Researcher: The nanobody covers a largely helical surface, with hydrophobic patches and acidic side chains, on the DUF148 domain-containing protein of Ascaris lumbricoides.

The target sequence is: MIESLNEAISQSSLSTEAKDAFNHLDEIASDQSQTFGDEMQKIASYMQSLPDETRQEMHEFAVNTIKSAIHNDN

The starting binder is: EVQLQASGGGLVQAGGSLRLSCAASGSISGSIRVAWYRQSPGKERELVAKSTLYRTYYADSVKGRFTISNDAAKNTVDLQMNSLKPEDTAVYYCNALLFIPDPLNDLFEDVWGQGTQVTVSS

Backbone model:
């Protein structure tokens, strides 16, 4: 059973590029010296710097992993 | 819309323990980061504990006494507070950075819960 996002990433068939991207997001989120707004800007900028294929892969993974928090358009 | 709900606050004597919980209306297990902040009267909100995908941080003032944990069965992120001191008295807030699928590449949303009061008497 996958109990957390980091376990889901580790067990996934995500590409090396996508796994590296999640590691970089973790580095941004772990920085204690930045302001709250700085964190969100760095994440947004980093995501935009990724190849479209990698960003789409991460998007699809997030949807599949967090589906209980996301409702279909019913 | 995802909302967070913090609970578990209360009045406790110094040396005592409390467990705070932060529940989301959706899954919190997909969060990139969760954090607990606290705010005492007249002071700015300060970071108490933060859990990211792979790392955990604690403020020096709480290190060794507080533990942040993920409870997937309850869909909560908890803060276990032991050896409480009067200076831990504050309103405690939870916060999460959530994955939000968005066709425009906005994959993350930062959300806050209502505060829960912790009061530690001497």
């Amino acid at each position: 059973m996958i109990e957390s996002l980091n376990e889901a990433i580790s067990q996934s068939s995500l590409s090396t590029e996508a796994k590296d991207a999640f590691n970089h997001l973790d580095e941004i989120a772990s920085d204690q010296s930045q302001t709250f707004g700085d964190e969100m800007q760095k994440i947004a900028s980093y995501m935009q710097s990724l190849p479209d294929e990698t960003r789409q892969e991460m998007h699809e993974f997030a949807v599949n992993t967090i589906k209980s928090a996301i409702h279909n358009d019913n | 819309e995802v909302q967070l709900q913090a609970s578990g606050g209360g009045l406790v004597q110094a040396g005592g323990s409390l467990r705070l919980s932060c529940a989301a209306s959706g899954s919190i297990s997909g969060s990139i980061r969760v954090a607990w902040y606290r705010q005492s009267p007249g002071k700015e909100r300060e970071l108490v504990a933060k859990s990211t995908l792979y790392r955990t941080y604690y403020a020096d003032s709480v290190k060794g006494r507080f533990t942040i944990s993920n409870d997937a069965a309850k869909n909560t992120v908890d803060l276990q507070m032991n050896s409480l001191k009067p200076e831990d008295t504050a309103v405690y807030y939870c916060n999460a950075l959530l994955f939000i699928p968005d066709p425009l590449n906005d994959l993350f949303e930062d959300v806050w819960g209502q505060g829960t009061q912790v009061t530690v008497s001497s």

Modeller: Numbering runs sequentially along each chain, without antibody conventions. All structures and outcomes here are computed, with nothing measured experimentally. Mutations are always in the binder. Each variant is compared with the parent sequence, the best so far, and is carried forward only if it scores above it.

Researcher: Take lysine in place of Arg55, glutamate in place of Tyr57 and phenylalanine in place of Leu97. The originals respectively form a salt bridge with target Asp26 and touch target Gln32 and Met40.

Modeller: The variant scores below the parent sequence. No reliable pose emerges, so the cause is unclear, though glutamate near an acidic surface is one suspect.

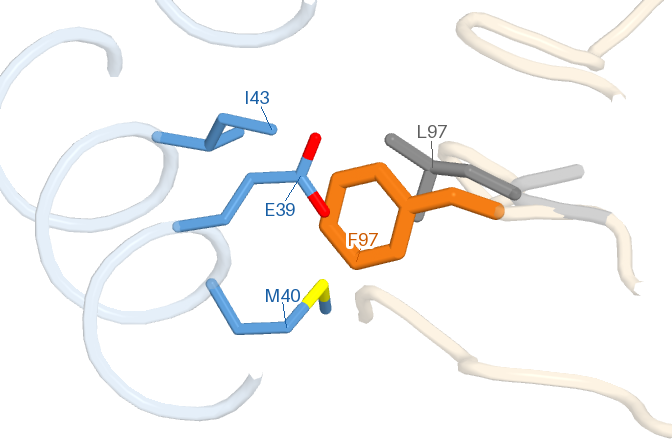
Phenylalanine in place of Leu97, overlaid on the parent pose by target Glu39, Met40 and Ile43, with old side chains gray, new ones orange and target residues blue. Here and below, any dashes link polar atoms that lie close in one sampled model; the text follows the consensus of the predictions, so the two can differ.

Researcher: What about isoleucine in place of Ser31, which grazes target Leu5, and histidine in place of Thr52, which hydrogen-bonds to target Asp26 and Ser30 and rests against Ala29?

Modeller: That is a large predicted loss, with no dependable pose. A histidine ring may be unable to reproduce threonine's compact hydrogen bonding.

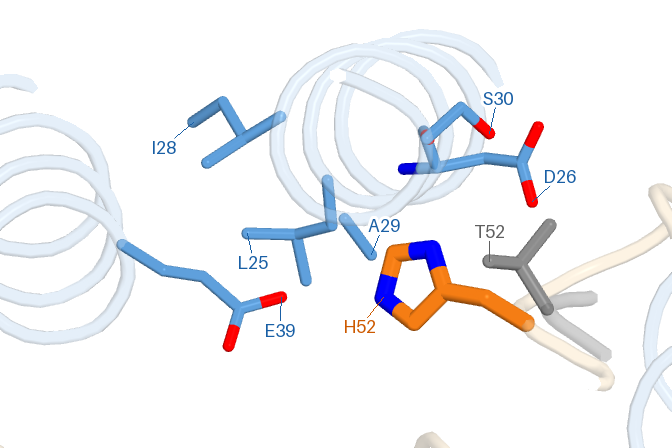
Histidine in place of Thr52, overlaid on the parent pose by target Asp26, Ala29 and Ser30.

Researcher: Consider asparagine in place of Gly30, leucine in place of Arg55 and tyrosine in place of Phe99. The glycine brushes target Leu5 and Ile66, the arginine pairs with target Asp26, and the phenylalanine meets target Phe22 and Ala62.

Modeller: This is far less likely to bind, by the model, and its placement is uncertain. Adding polar groups beside hydrophobic residues could be costly, as could removing the charge.

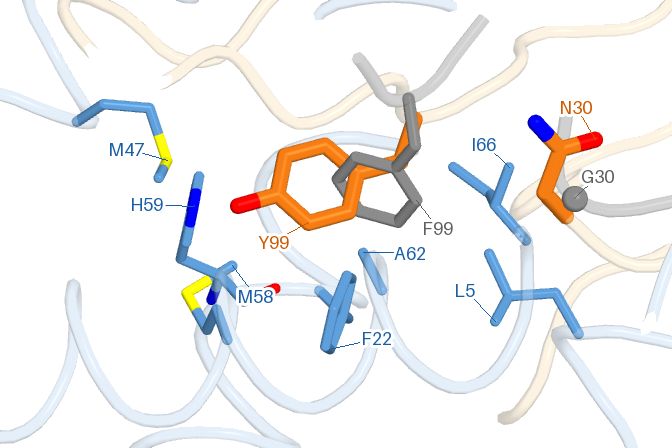
Tyrosine in place of Phe99 and asparagine in place of Gly30, near target Leu5, Phe22, Ala62 and Ile66.

Researcher: And arginine in place of Leu97, which lies against target Met40, with aspartate in place of Asn105, which skims target Gln48?

Modeller: The predicted effect is negative. Without a trustworthy pose, I can only suggest that charge suits the methionine patch poorly.

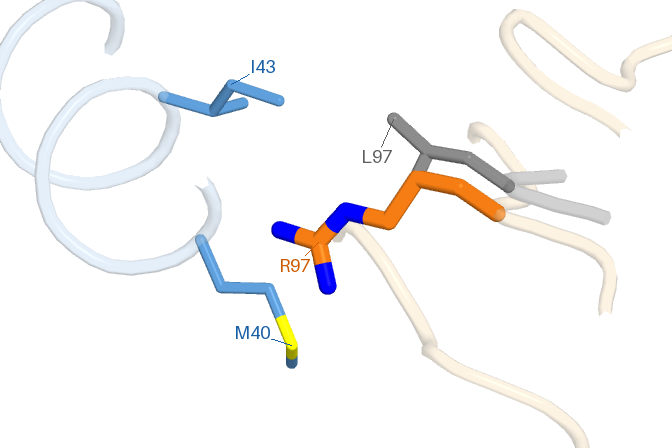
Arginine in place of Leu97, near target Met40 and Ile43.

Researcher: Take histidine in place of Arg33, the salt-bridge partner of target Glu39, and tyrosine in place of Phe108, which nestles against target Leu25, Ile43 and Met47.

Modeller: It is predicted to bind worse and has no settled pose. Histidine is shorter and mostly neutral, while tyrosine brings a hydroxyl to a hydrophobic patch. Either could matter.

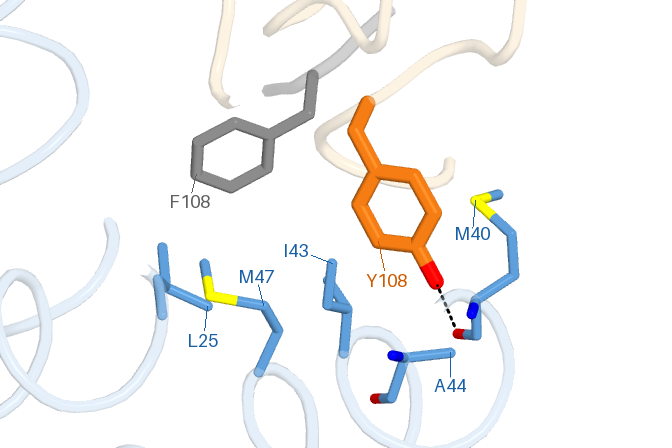
Tyrosine in place of Phe108, near target Leu25, Ile43 and Met47.

Researcher: How about alanine in place of Ser29, whose backbone bonds to that of target Leu5, and valine in place of Thr52, the partner of target Asp26 and Ser30?

Modeller: The pair scores below the parent sequence. Binder Ala29 makes only glancing contacts. Val52 still touches target Ala29 and Ser30, but it lacks threonine's hydroxyl, and the missing hydrogen bonds plausibly contribute.

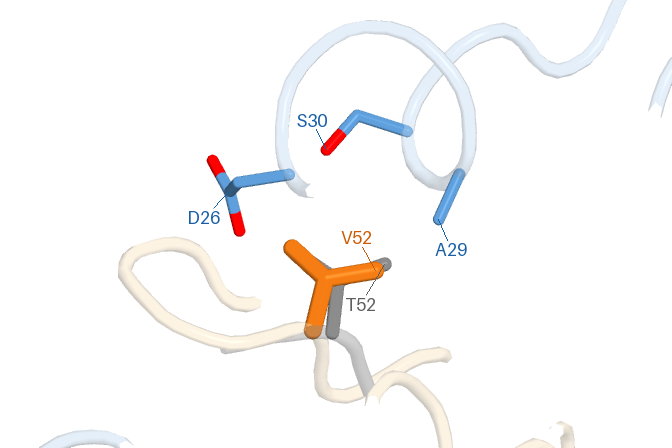
Valine in place of Thr52, near target Asp26, Ala29 and Ser30.

Researcher: What of tryptophan in place of Ser27, which hardly reaches target Ala69, and asparagine in place of Arg33, which pairs with target Glu39?

Modeller: The predicted effect is strongly negative, and the pose is unresolved. Asparagine cannot make that salt bridge, though tryptophan's bulk may also interfere.

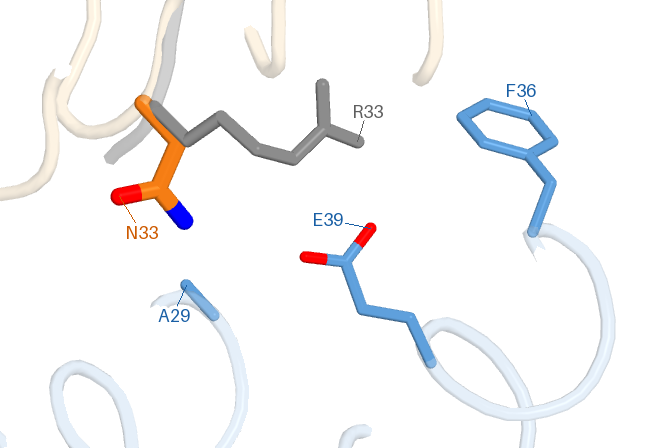
Asparagine in place of Arg33, overlaid on the parent pose by target Ala29, Phe36 and Glu39.

Researcher: Consider isoleucine in place of Leu53, phenylalanine in place of Tyr57 and tryptophan in place of Phe99. On the target, the leucine touches Leu5, Ile9, Phe22 and Asp26, the tyrosine Gln32, and the phenylalanine Phe22 and Ala62.

Modeller: This is predicted to bind better and becomes the parent sequence. Trp99 keeps the old contacts and adds target Met47, Met58 and His59. Ile53 touches less but retains a backbone bond to target Asp26, and Phe57 shifts to target Ser30. The larger ring at 99 may fill a hydrophobic hollow, though no mutation is isolated.

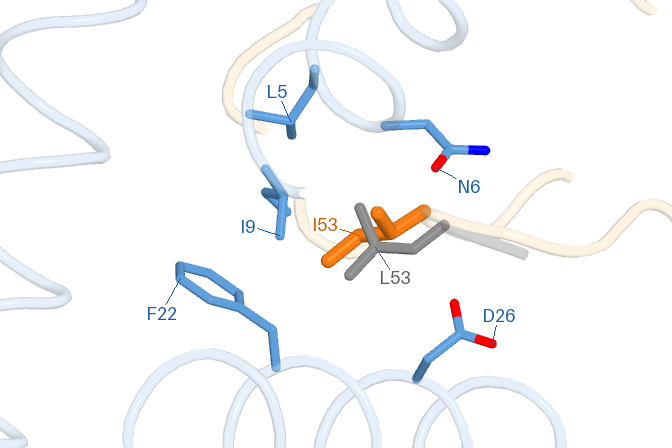
Isoleucine in place of Leu53, near target Leu5, Ile9, Phe22 and Asp26.

Researcher: Take valine in place of Thr52, isoleucine in place of Leu97 and asparagine in place of Asp106. The threonine and aspartate hydrogen-bond to target Asp26 and His59 respectively, and the leucine touches target Glu39 and Met40.

Modeller: It scores far below the parent sequence. Val52 keeps only target Ala29, Ile97 meets target Met40 and Ile43, and Asn106 bonds instead to the target's Asp52 and Arg55. The new bonds apparently fail to compensate for the old.

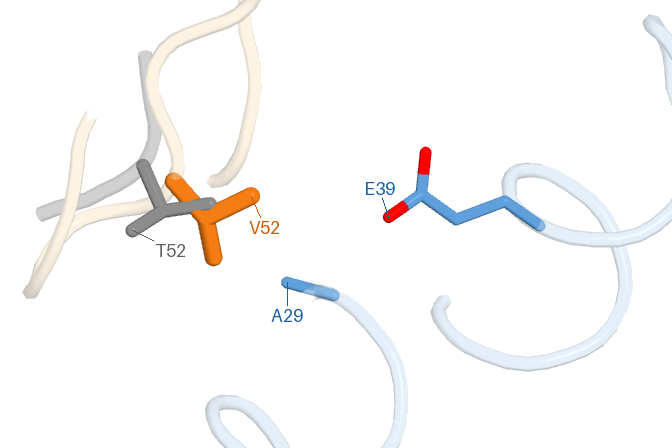
Valine in place of Thr52, with the parent overlaid on the new pose, near target Ala29 and Glu39.

Researcher: What about tryptophan in place of Pro101, serine in place of Asp102 and leucine in place of Phe108? The proline sits on target His59 and Val63, the aspartate grazes that histidine, and the phenylalanine covers target Ile43 and Met47.

Modeller: The variant is less likely to bind, by the model. Trp101 only brushes target His59, Ser102 has no lasting contact, and Leu108 keeps just target Met47. Poorer hydrophobic packing is a likely reason.

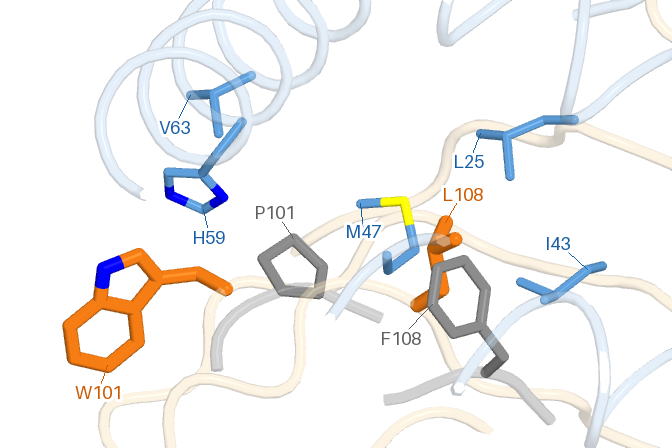
Leucine in place of Phe108 and tryptophan in place of Pro101, near target Ile43, Met47, His59 and Val63.

Researcher: And aspartate in place of Thr52, which bonds to target Asp26, with glycine in place of Pro101, which touches target His59 and Val63?

Modeller: The predicted loss is large, with no credible pose. The two aspartates could repel, and glycine may loosen CDR3.

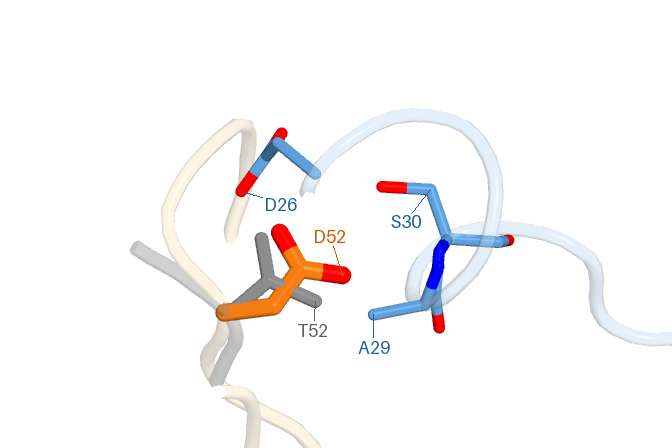
Aspartate in place of Thr52, overlaid on the parent pose by target Asp26, Ala29 and Ser30.

Researcher: Consider arginine in place of Pro101, beside target His59 and Val63, and valine in place of Phe108, beside target Ile43 and Met47.

Modeller: It is predicted to bind much worse, and cannot be placed reliably. Arginine gives up proline's rigidity, and valine probably covers too little of the hydrophobic patch.

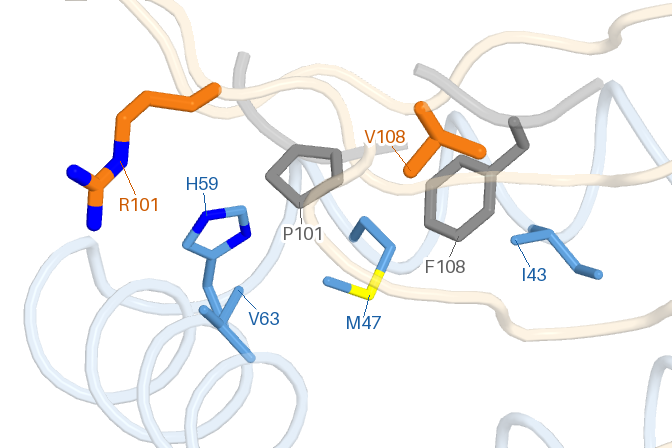
Valine in place of Phe108 and arginine in place of Pro101, near target Ile43, Met47, His59 and Val63.

Researcher: How about leucine in place of Gly30, which grazes target Ile66, and lysine in place of Arg55, which pairs with target Asp26?

Modeller: The predicted effect is positive, making this the parent sequence. Leu30 settles against target Ala62, Thr65 and Ile66, while Lys55 pairs with target Glu27. Leucine plausibly buries surface that glycine leaves open, but the two mutations share the result.

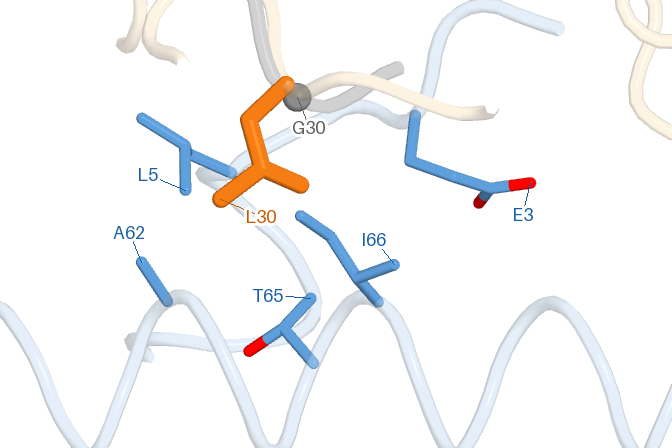
Leucine in place of Gly30, near target Ala62, Thr65 and Ile66.

Researcher: Take phenylalanine in place of Leu30 and glycine in place of Pro101. Both originals now touch target Ala62 and Ile66, the leucine also reaching Thr65 and the proline Val63.

Modeller: This is much less likely to bind, by the model. Phe30 meets target Leu5, Phe22 and Ala62, and Gly101 makes no stable contact. Both let go of target Ile66, which may explain the drop.

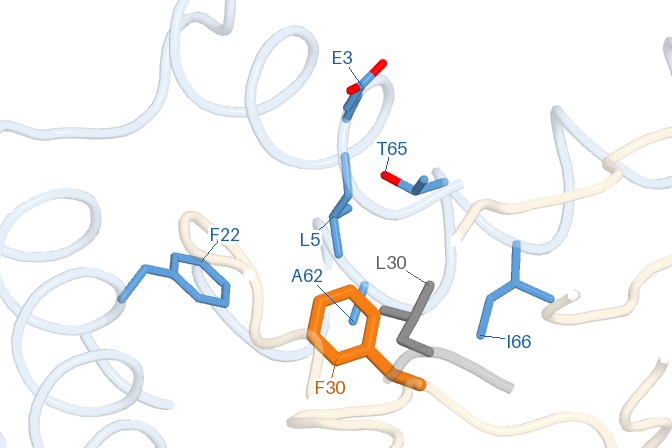
Phenylalanine in place of Leu30, near target Leu5, Phe22, Ala62 and Ile66.

Researcher: What of serine in place of Leu104, which has no consistent target contact, and glycine in place of Asn105, which hydrogen-bonds to target Gln48?

Modeller: That is a predicted gain, and it becomes the parent sequence. Neither new residue holds the target, and binder Lys55 loses its salt bridge, so contacts do not explain it. Perhaps the loop adopts its shape more easily.

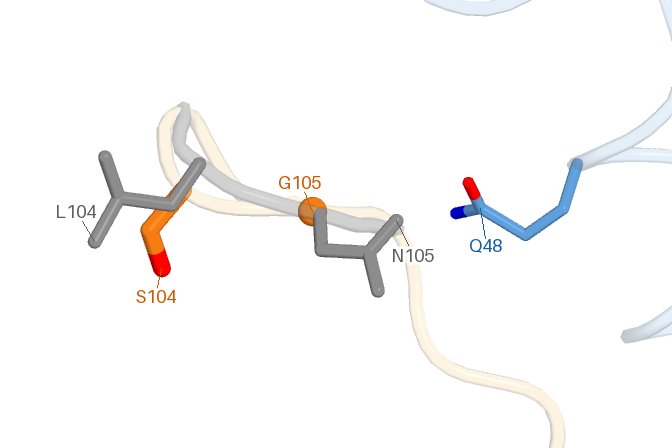
Glycine in place of Asn105 and serine in place of Leu104, near target Gln48.

Researcher: Consider threonine in place of Ile28, isoleucine in place of Arg33 and isoleucine in place of Thr52. On the target, the originals respectively touch Met1 and Ile70, pair with Glu39, and bond to Asp26.

Modeller: The variant scores well below the parent sequence, and binds differently in the model. Thr28 loses contact, Ile33 meets target Phe36 and Ile43, and Ile52 meets target Leu25 and Ala29. The lost polar contacts may have helped set the orientation.

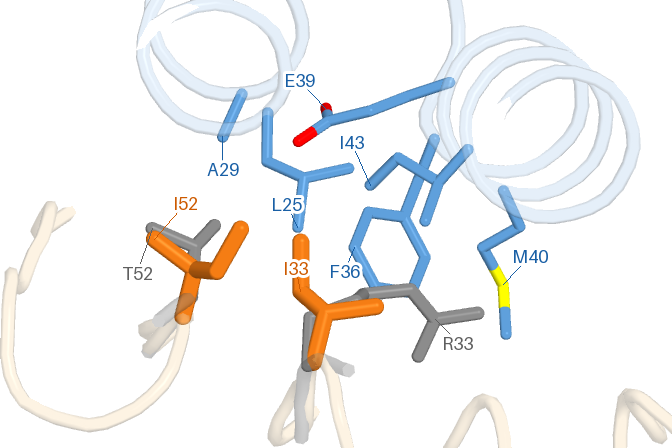
Isoleucine in place of both Arg33 and Thr52, with the parent overlaid on the new pose, near target Leu25, Ala29, Phe36 and Ile43.

Researcher: And glutamate in place of Lys50, which bonds to the backbone of target Ala29, with threonine in place of Asp106, which bonds to target His59?

Modeller: The predicted effect is strongly negative. Glu50 bonds to target Gln32 instead, and Thr106 makes only faint contacts. Glutamate cannot donate a hydrogen bond to a backbone carbonyl as lysine can, and losing either original bond could hurt.

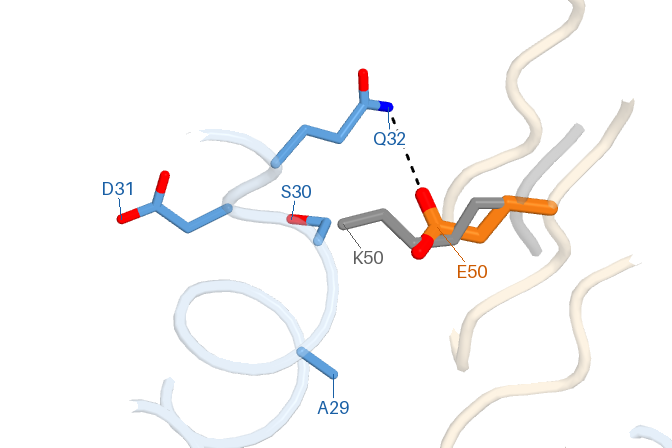
Glutamate in place of Lys50, near target Ala29 and Gln32.

Researcher: Take aspartate in place of Ser31, which skims target Met1, Ile2 and Leu5, and glutamate in place of Asp106, the partner of target His59.

Modeller: It is predicted to bind far worse, with no convincing pose. Charge beside hydrophobic residues may be unfavorable, and glutamate may overreach the histidine.

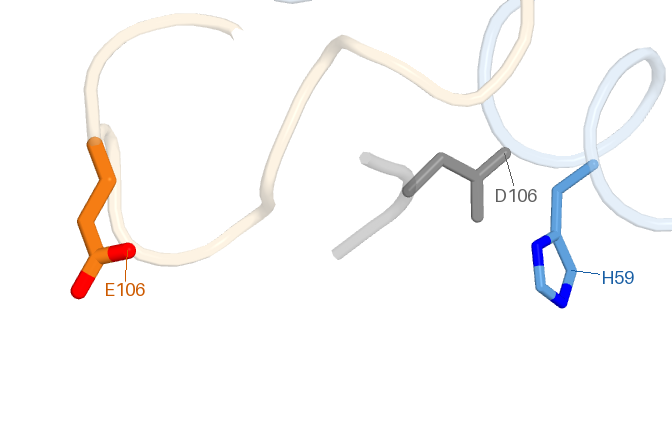
Glutamate in place of Asp106, overlaid on the parent pose by target His59.

Researcher: Which design comes out best overall?

Modeller: The one carrying Leu30, Ile53, Lys55, Phe57, Trp99, Ser104 and Gly105. It scores far above the start, with a confidently predicted interface.

Its sequence is: EVQLQASGGGLVQAGGSLRLSCAASGSISLSIRVAWYRQSPGKERELVAKSTIYKTFYADSVKGRFTISNDAAKNTVDLQMNSLKPEDTAVYYCNALLWIPDPSGDLFEDVWGQGTQVTVSS

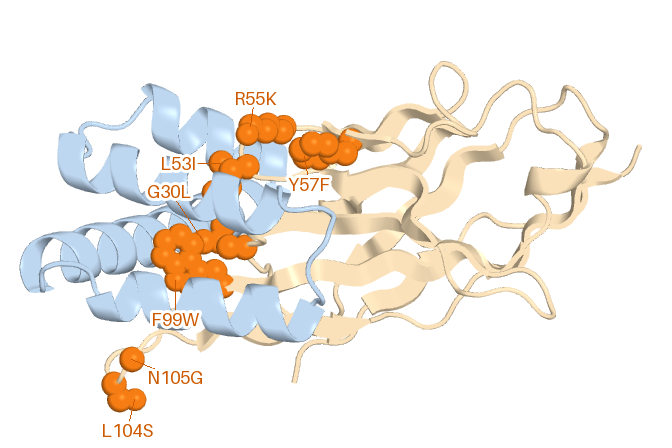
The final complex, with the target pale blue, the binder pale orange and side chains that differ from the start as orange spheres.

Researcher: So what does this target want from a binder?

Modeller: The predictions favor broad hydrophobic packing framed by specific polar contacts, although mutations come in groups, so individual roles are inferred. They favor leucine at binder position 30 and proline at 101 against target Ala62 and Ile66, and tryptophan at 99 against target Phe22 and Met58. Binder Leu97 and Phe108 cover the target's Met40, Ile43 and Met47, with Ile28 on target Ile70 and framework Trp112 on target Phe36.

For polar contacts, they favor binder Arg33 opposite target Glu39, Lys50 at the backbone of target Ala29, and Asp106 at target His59. Target Asp26 takes hydrogen bonds from binder Thr52 and the backbones of Ile53 and Tyr54. Small residues suit binder positions 104 and 105.

The predictions argue against adding polar groups to the hydrophobic patches, putting acids beside the target's acids, or shrinking binder Phe108. Every variant that replaces binder Arg33, Thr52, Leu97, Pro101 or Asp106 is a predicted loss, even when the replacement is chemically similar.